Biochemist: The target is a DC1 domain-containing protein from Fagaceae, possibly just one domain of it: MSKITEMQHSSHKHQLKLMCVKKSNYQCAGCKEPGLGSCYQCNKKKCGFHLHEECALASASGSITHPFFKNCHFIFHDDEPQSDTILLCVACGKNVQGFMYKSSSNKAHVLHPCCLKLPHNKTNDEGVNVNLRKNLSLTSRCQICQSRKISKEINGWAYVSNCGKHHYHVACVKKLIFNNLNIVQVLDPTDGGESNNSNLTLQVLQC

The starting design is an 81-residue minibinder: MSLMEKRIKEFIAKYPERKDTDELREELDKVAIKLYPELFGVEDFTAESYKNKDDPNYDEFDAFKDKFLDKFAELWEESKQ

A model of the two together, with the target as the first chain:
Amino acid sequence: MSKITEMQHSSHKHQLKLMCVKKSNYQCAGCKEPGLGSCYQCNKKKCGFHLHEECALASASGSITHPFFKNCHFIFHDDEPQSDTILLCVACGKNVQGFMYKSSSNKAHVLHPCCLKLPHNKTNDEGVNVNLRKNLSLTSRCQICQSRKISKEINGWAYVSNCGKHHYHVACVKKLIFNNLNIVQVLDPTDGGESNNSNLTLQVLQC
Amino acid sequence: MSLMEKRIKEFIAKYPERKDTDELREELDKVAIKLYPELFGVEDFTAESYKNKDDPNYDEFDAFKDKFLDKFAELWEESKQ
Repeated sequence: MSKITEMQHSSHKHQLKLMCVKKSNYQCAGCKEPGLGSCYQCNKKKCGFHLHEECALASASGSITHPFFKNCHFIFHDDEPQSDTILLCVACGKNVQGFMYKSSSNKAHVLHPCCLKLPHNKTNDEGVNVNLRKNLSLTSRCQICQSRKISKEINGWAYVSNCGKHHYHVACVKKLIFNNLNIVQVLDPTDGGESNNSNLTLQVLQC
Repeated sequence: MSLMEKRIKEFIAKYPERKDTDELREELDKVAIKLYPELFGVEDFTAESYKNKDDPNYDEFDAFKDKFLDKFAELWEESKQ
């Protein structure tokens, strides 16, 4: 299926173009979460507007379902959250600051568009198949943060391999990815580096 | 052996298939919810108490459940051998 290569989005007055950002991250103007790789970017010079693909293609044109939530659907919202309201993404545990999907049956269940659209199966940077789960295995702790839950409120979605060797929260691998890229960008973007840490990041947010 | 270890072993014996299901997780939570007040001398602790962040026992139960699940994981893996 062909992707839309250019679009007009209601959140921005200029045309957006499908682009791939390879060596740095961007901030999605929709959900306010960082992104890497594929995005819809403003076509005007000196305009820094970016949307995740998932945010740009999300619309109020209908509801969407997710296998982790039976008997409900999610409705897209592009309005700003009220400043005195805390709504934690059930996948990554971060407070939602922009675009989100809300559950029809439980208004506390919200998801970033990029979290709702996380692939259910994928191959990680080491060539191992991992599966999206709504929890780590009952007997496991995240190999990155060493905790079962990402906070007292939120278990956090996880990727788990069939052999059990890989088991980590989505939130924890995202932090690792963007911390490593920020370090590389600050020190020297041309200083080739490195490394094994960035391999995990490219599989999660690939272009 | 400790009361926690005894209750966990009794629980594991009820699940010979050793499958991590939502039903099993719900039933395991009930074991922890019942055990915590017995060990800590707490009255009126219920399933609603452990979900209420304003409950005075919330933080202590959360810490207890984390250690309870560590012991569960140990015994669960031993039972597969």

How does it sit?

Structural biologist: Against target loops. Acidic residues on the binder's helix 4 face the target's Arg141, Arg148, Lys149 and Lys152, while helix 2 and the end of helix 4 gather around the target's Leu138 and Thr139. All structures and binding effects here come from computation rather than measurement.

Biochemist: The first variant is Asp59His/Asp66Leu/Asp70Glu/Glu77Phe, all on helix 4. Asp59 pairs with the target's Lys152, Asp66 and Asp70 with its Arg141 and Arg148, and Glu77 grazes its Thr139. What's the binding verdict?

Structural biologist: Unfavorable: much weaker predicted binding, with no reliable placement. Leucine cannot form salt bridges and histidine is mostly neutral, so lost charge pairing is a likely cause.

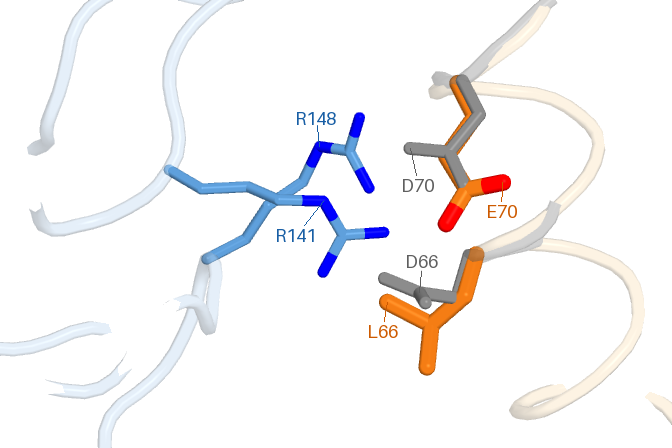
Asp70Glu and Asp66Leu overlaid on the earlier pose near Arg141 and Arg148, with old side chains gray, new ones orange and target residues blue. In every panel, a dashed line is a polar contact in that particular model; the description keeps to bonds found in a majority of the models.

Biochemist: Back on the starting design, Leu69 rests against the target's Arg148, Asp70 bridges both arginines, and Ala73 and, faintly, Glu77 touch Thr139. What happens with Leu69Arg/Asp70Gln/Ala73Ser/Glu77Gln?

Structural biologist: Predicted binding gets far weaker, and the docking is uncertain. Removing acids while adding an arginine probably suits this positive patch poorly.

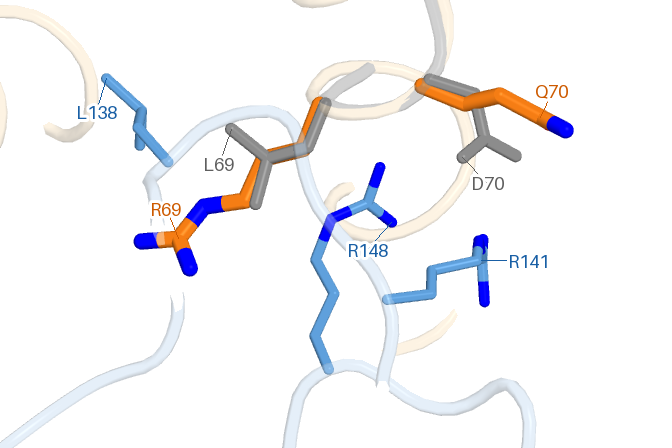
Asp70Gln and Leu69Arg overlaid on the earlier pose near the target's Leu138, Arg141 and Arg148.

Biochemist: On helix 2, Asp22 pairs with the target's Lys134 and Leu24 brushes its Leu138. Good or bad for binding: Asp22Gly/Leu24Ser?

Structural biologist: Bad, by prediction. Neither new residue holds a contact, and the binder's Tyr58 leaves Lys152, although its Phe72 gains Thr139. The missing salt bridge may matter, and glycine could loosen the helix.

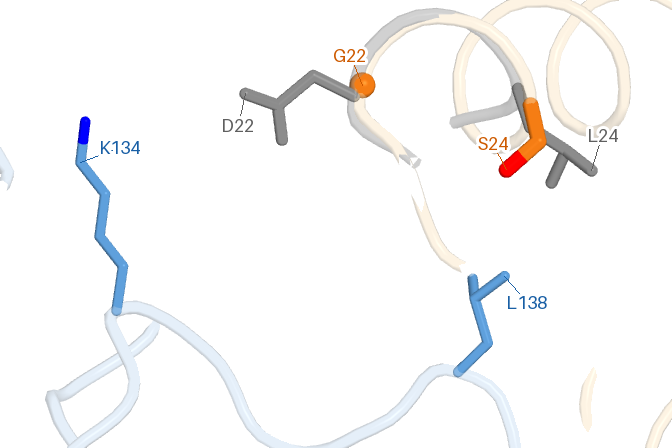
Asp22Gly and Leu24Ser beside the target's Lys134 and Leu138.

Biochemist: Loop residues Lys19 and Thr21 have no lasting contact, Lys53 pairs with the target's Glu153, and Tyr58 on helix 4 lies against its Lys152. Any penalty from Lys19Ile/Thr21Ser/Lys53Thr/Tyr58Phe?

Structural biologist: None; it's a predicted bonus, and this variant becomes the incumbent, carrying all four edits forward. Thr53 and Phe58 both lie against Lys152, while Ile19 and Ser21 stay uninvolved. Shedding lysines may help against a positive surface despite the lost salt bridge, but no single edit can be credited.

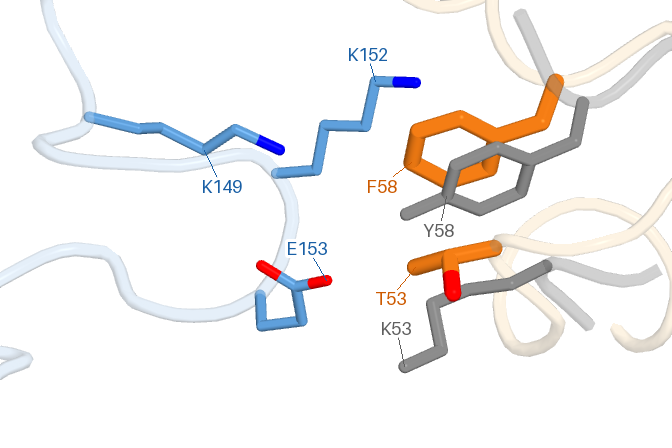
Lys53Thr and Tyr58Phe near the target's Lys149, Lys152 and Glu153.

Biochemist: The incumbent's Arg25 touches the target's Asn135 and Leu138 and hydrogen-bonds to the Leu136 backbone. Ala63 is free, Leu69 meets Arg148, and Asp70 bridges the arginines. Your verdict on Arg25Val/Ala63Glu/Leu69Phe/Asp70Lys?

Structural biologist: Strongly unfavorable in the prediction, with no dependable pose. Valine's side chain cannot make that hydrogen bond, and Lys70 would presumably repel the arginines.

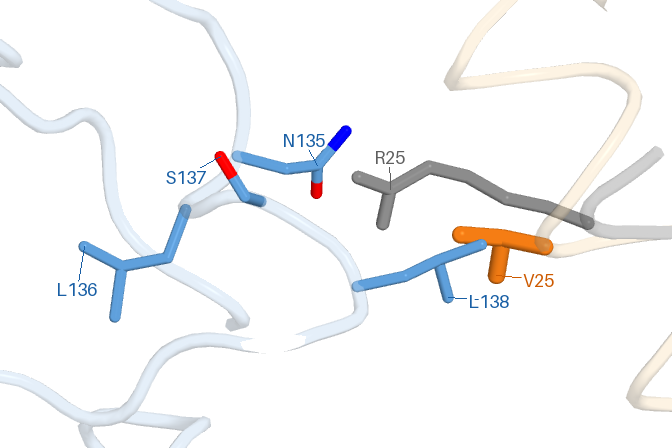
Arg25Val overlaid on the earlier pose along the target's Asn135 to Leu138.

Biochemist: What happens with Leu24His/Arg25His/Asp59His/Asp66Glu? Leu24 skims Leu138, Arg25 holds the Leu136 backbone, Asp59 pairs with Lys152, and Asp66 adds a backbone hydrogen bond with Arg148 to its arginine bridges.

Structural biologist: Modelled binding drops sharply. His24 still skims Leu138, His25 keeps its packing, and Glu66 keeps the salt bridges. But both backbone hydrogen bonds vanish, and His59 lets go of Lys152. Those losses probably outweigh gains elsewhere, such as the binder's Asp62 reaching Lys152.

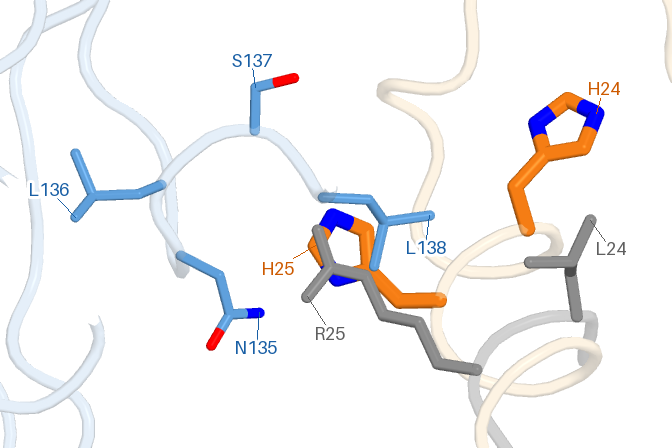
Arg25His and Leu24His along the target's Asn135 to Leu138.

Biochemist: Leu24 and Glu77 only graze the target's Leu138 and Thr139, respectively. Good or bad: Leu24Trp/Glu77Ala?

Structural biologist: Very bad, as computed, leaving no trustworthy arrangement. Such faint contacts don't explain that, though tryptophan may be too bulky here.

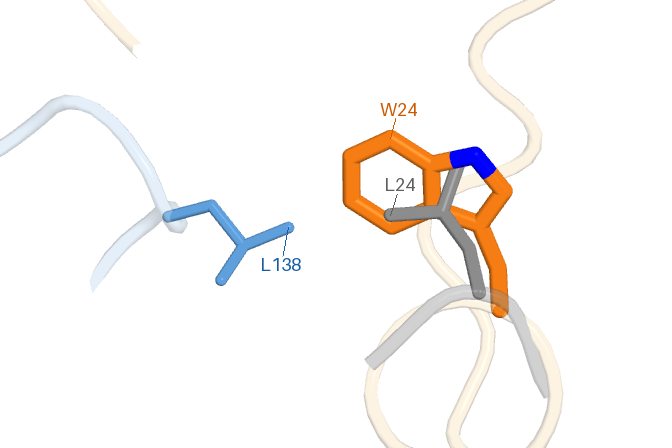
Leu24Trp overlaid on the earlier pose beside the target's Leu138.

Biochemist: Thr53 leans on the target's Lys152, and Ala73 on its Thr139. Any penalty from Thr53Tyr/Ala73Glu?

Structural biologist: Yes, a large predicted one, and the binder's position becomes unclear. A longer, charged side chain may fit poorly where alanine sits against Thr139, though the tyrosine could contribute.

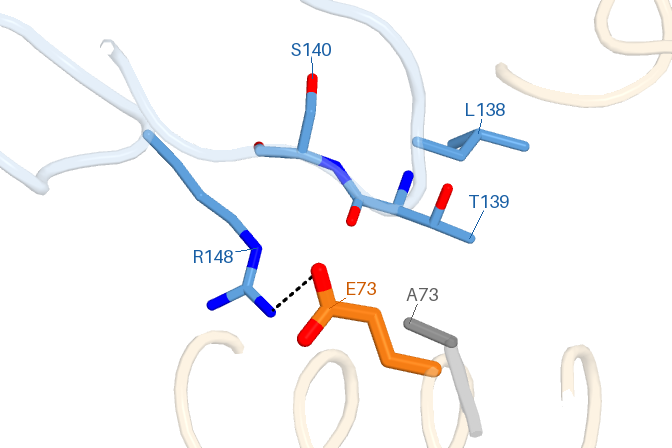
Ala73Glu near the target's Leu138, Thr139, Ser140 and Arg148.

Biochemist: Arg25 bonds to the Leu136 backbone, Asp62 pairs with the target's Lys149, and Ala73 and, marginally, Glu77 meet Thr139. What's the verdict on Arg25Asn/Asp62Asn/Ala73Met/Glu77Lys?

Structural biologist: Unfavorable: far weaker expected binding, with no settled pose. Asn25 may lack the reach, Asn62 lacks the charge, and Met73 could crowd Thr139.

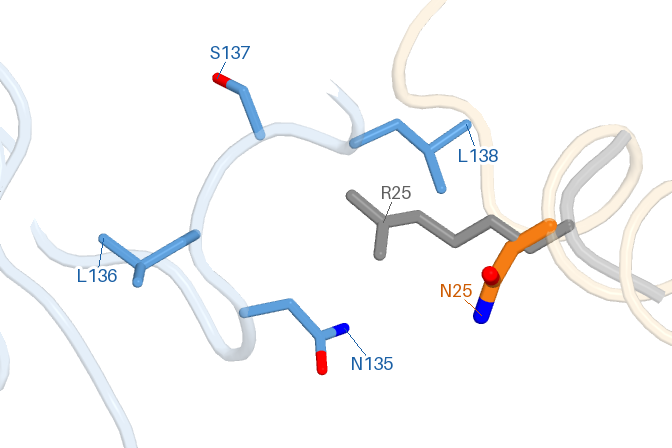
Arg25Asn overlaid on the earlier pose along the target's Asn135 to Leu138.

Biochemist: Asp66 and Asp70 both engage the target's Arg141 and Arg148. What happens if we go with Asp66Trp/Asp70Gln?

Structural biologist: Predicted binding weakens greatly, and no convincing complex emerges. Only this acidic pair changes, which suggests that the arginines need negative partners and that stacking or neutral hydrogen bonding is a poor substitute.

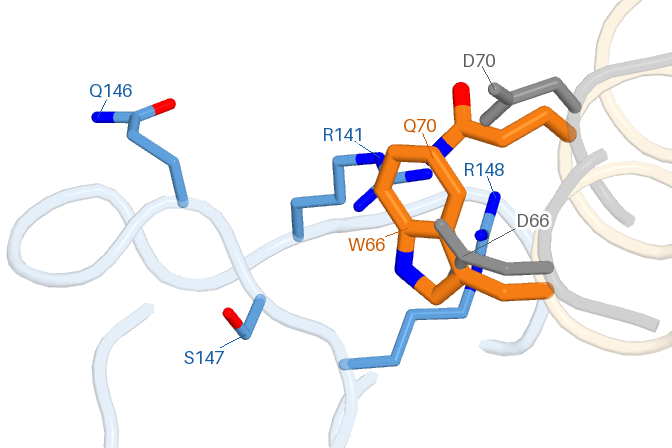
Asp66Trp and Asp70Gln overlaid on the earlier pose near the target's Arg141, Gln146, Ser147 and Arg148.

Biochemist: Good or bad: Asp66Trp/Ala73Asn? That replaces one partner of the arginines and the alanine against Thr139.

Structural biologist: Very bad in the model, with the placement unresolved. Keeping Asp70 is apparently not enough, although crowding by Asn73 could share the blame.

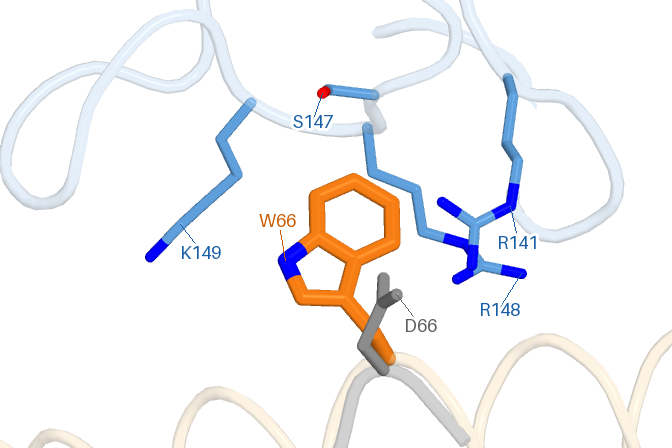
Asp66Trp overlaid on the earlier pose near the target's Arg141, Ser147, Arg148 and Lys149.

Biochemist: Ile19 has no stable partner, Arg25 spans Asn135, Leu136 and Leu138, Thr53 meets Lys152, and Asp66 holds the arginines. Any penalty from Ile19Asp/Arg25Gln/Thr53Tyr/Asp66Glu?

Structural biologist: Yes, a predicted penalty. Asp19 stays free, Gln25 keeps the hydrogen bond but loses Asn135, and Tyr53 lies against Glu153. Glu66 again keeps the salt bridges without the backbone bond, hinting that length matters alongside charge. The binder's Asp20 gains the target's Arg133 and Ser137, but Asp22 loses Lys134.

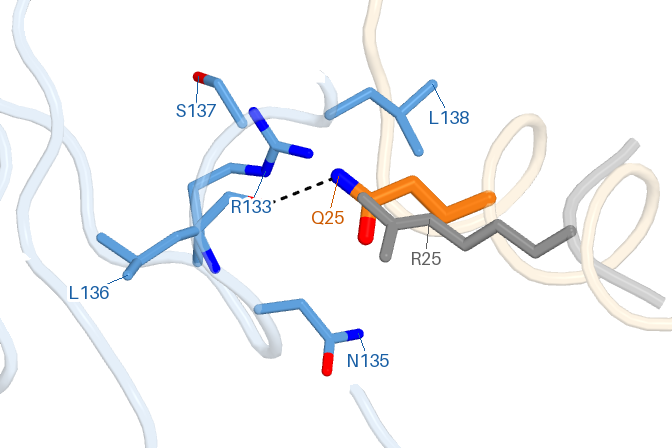
Arg25Gln near the target's Arg133 and Asn135 to Leu138.

Biochemist: Leu24 brushes Leu138, Leu69 rests on Arg148, Asp70 bridges the arginines, and Ala73 meets Thr139. The verdict on Leu24Trp/Leu69Tyr/Asp70Gln/Ala73Ser?

Structural biologist: Heavily unfavorable by prediction, without a credible docking. Neutralizing Asp70 is again suspect, as is the added aromatic bulk.

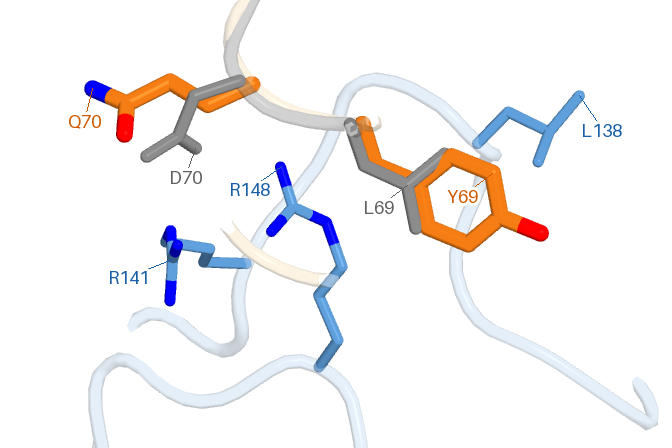
Asp70Gln and Leu69Tyr overlaid on the earlier pose near the target's Leu138, Arg141 and Arg148.

Biochemist: Thr53 touches Lys152, and Glu77 just reaches Thr139. What happens with Thr53Asp/Glu77Lys?

Structural biologist: Computed binding gets much weaker. Asp53 sits close to the target's Glu153, so repulsion is plausible. Lys77 still grazes Thr139 but adds positive charge toward a basic target, and Leu24 settling against Leu138 doesn't compensate.

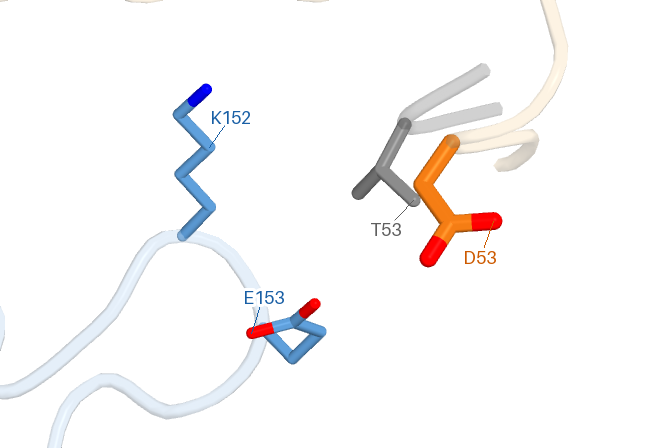
Thr53Asp beside the target's Lys152 and Glu153.

Biochemist: Leu3 on helix 1 makes no lasting contact, and Leu24 skims Leu138. Good or bad: Leu3Lys/Leu24Ala?

Structural biologist: Good, by prediction, so both edits join the incumbent. Neither new residue holds the target, but the binder's Ile19 replaces Asp20 against Leu138, and Phe72 gains Thr139. Alanine may allow closer nonpolar packing while supporting the helix. Smallness alone is no guarantee, given the Ser24 variant, and Lys3 may contribute.

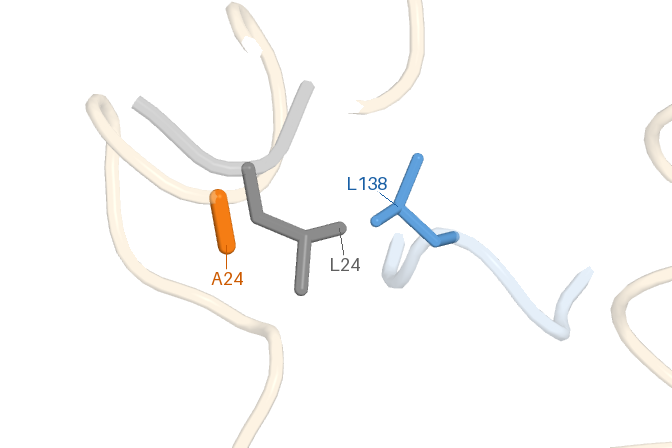
Leu24Ala beside the target's Leu138.

Biochemist: In this incumbent, Leu28 touches Leu138, Phe72 touches Leu138 and Thr139, Leu69 meets Arg148, and Asp70 bridges the arginines. Any penalty from Leu28His/Leu69Phe/Asp70Ala/Phe72Trp?

Structural biologist: Yes, a steep predicted one, with no clear binding mode. It probably disturbs both the nonpolar cluster and the charge pairing.

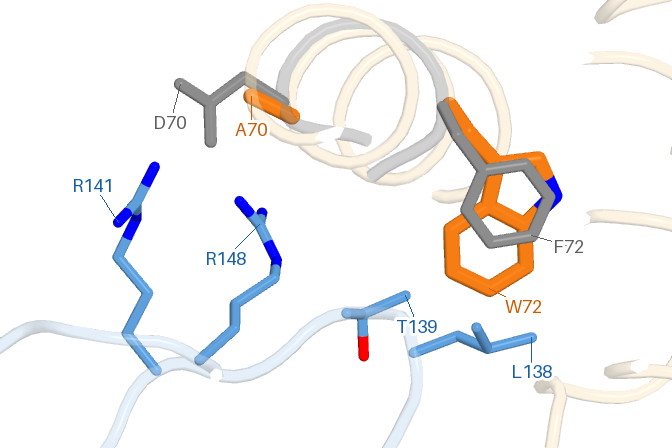
Asp70Ala and Phe72Trp overlaid on the earlier pose near the target's Leu138, Thr139, Arg141 and Arg148.

Biochemist: Which design comes out best?

Structural biologist: The one carrying Leu3Lys/Lys19Ile/Thr21Ser/Leu24Ala/Lys53Thr/Tyr58Phe. Its interface is confidently modelled, and it is predicted to bind far better than the start: MSKMEKRIKEFIAKYPERIDSDEAREELDKVAIKLYPELFGVEDFTAESYKNTDDPNFDEFDAFKDKFLDKFAELWEESKQ

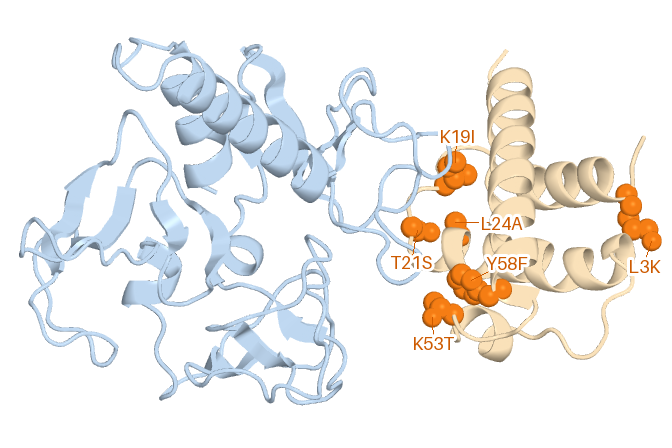
The final complex, with the target pale blue, the binder pale orange and side chains differing from the start as orange spheres.

Biochemist: So what does this target want from a binder?

Structural biologist: The predictions favor an acidic helix face: Asp66 and Asp70 for the target's Arg141 and Arg148, Asp62 for Lys149, and Asp59 for Lys152, with Asp22 on helix 2 for Lys134. They favor nonpolar Ile19, Leu28 and Phe72 around Leu138, with Phe72, a small Ala73 and Trp76 against Thr139, and Leu69 along Arg148. Arg25 supplies a long donor for the Leu136 backbone, and uncharged Thr53 and Phe58 suit Lys152.

They disfavor neutralizing or lengthening the aspartates facing the arginines, adding bulk at binder positions 24, 69 or 73, and placing an acid beside the target's Glu153. Since edits always came in groups, each preference for a single position remains an inference.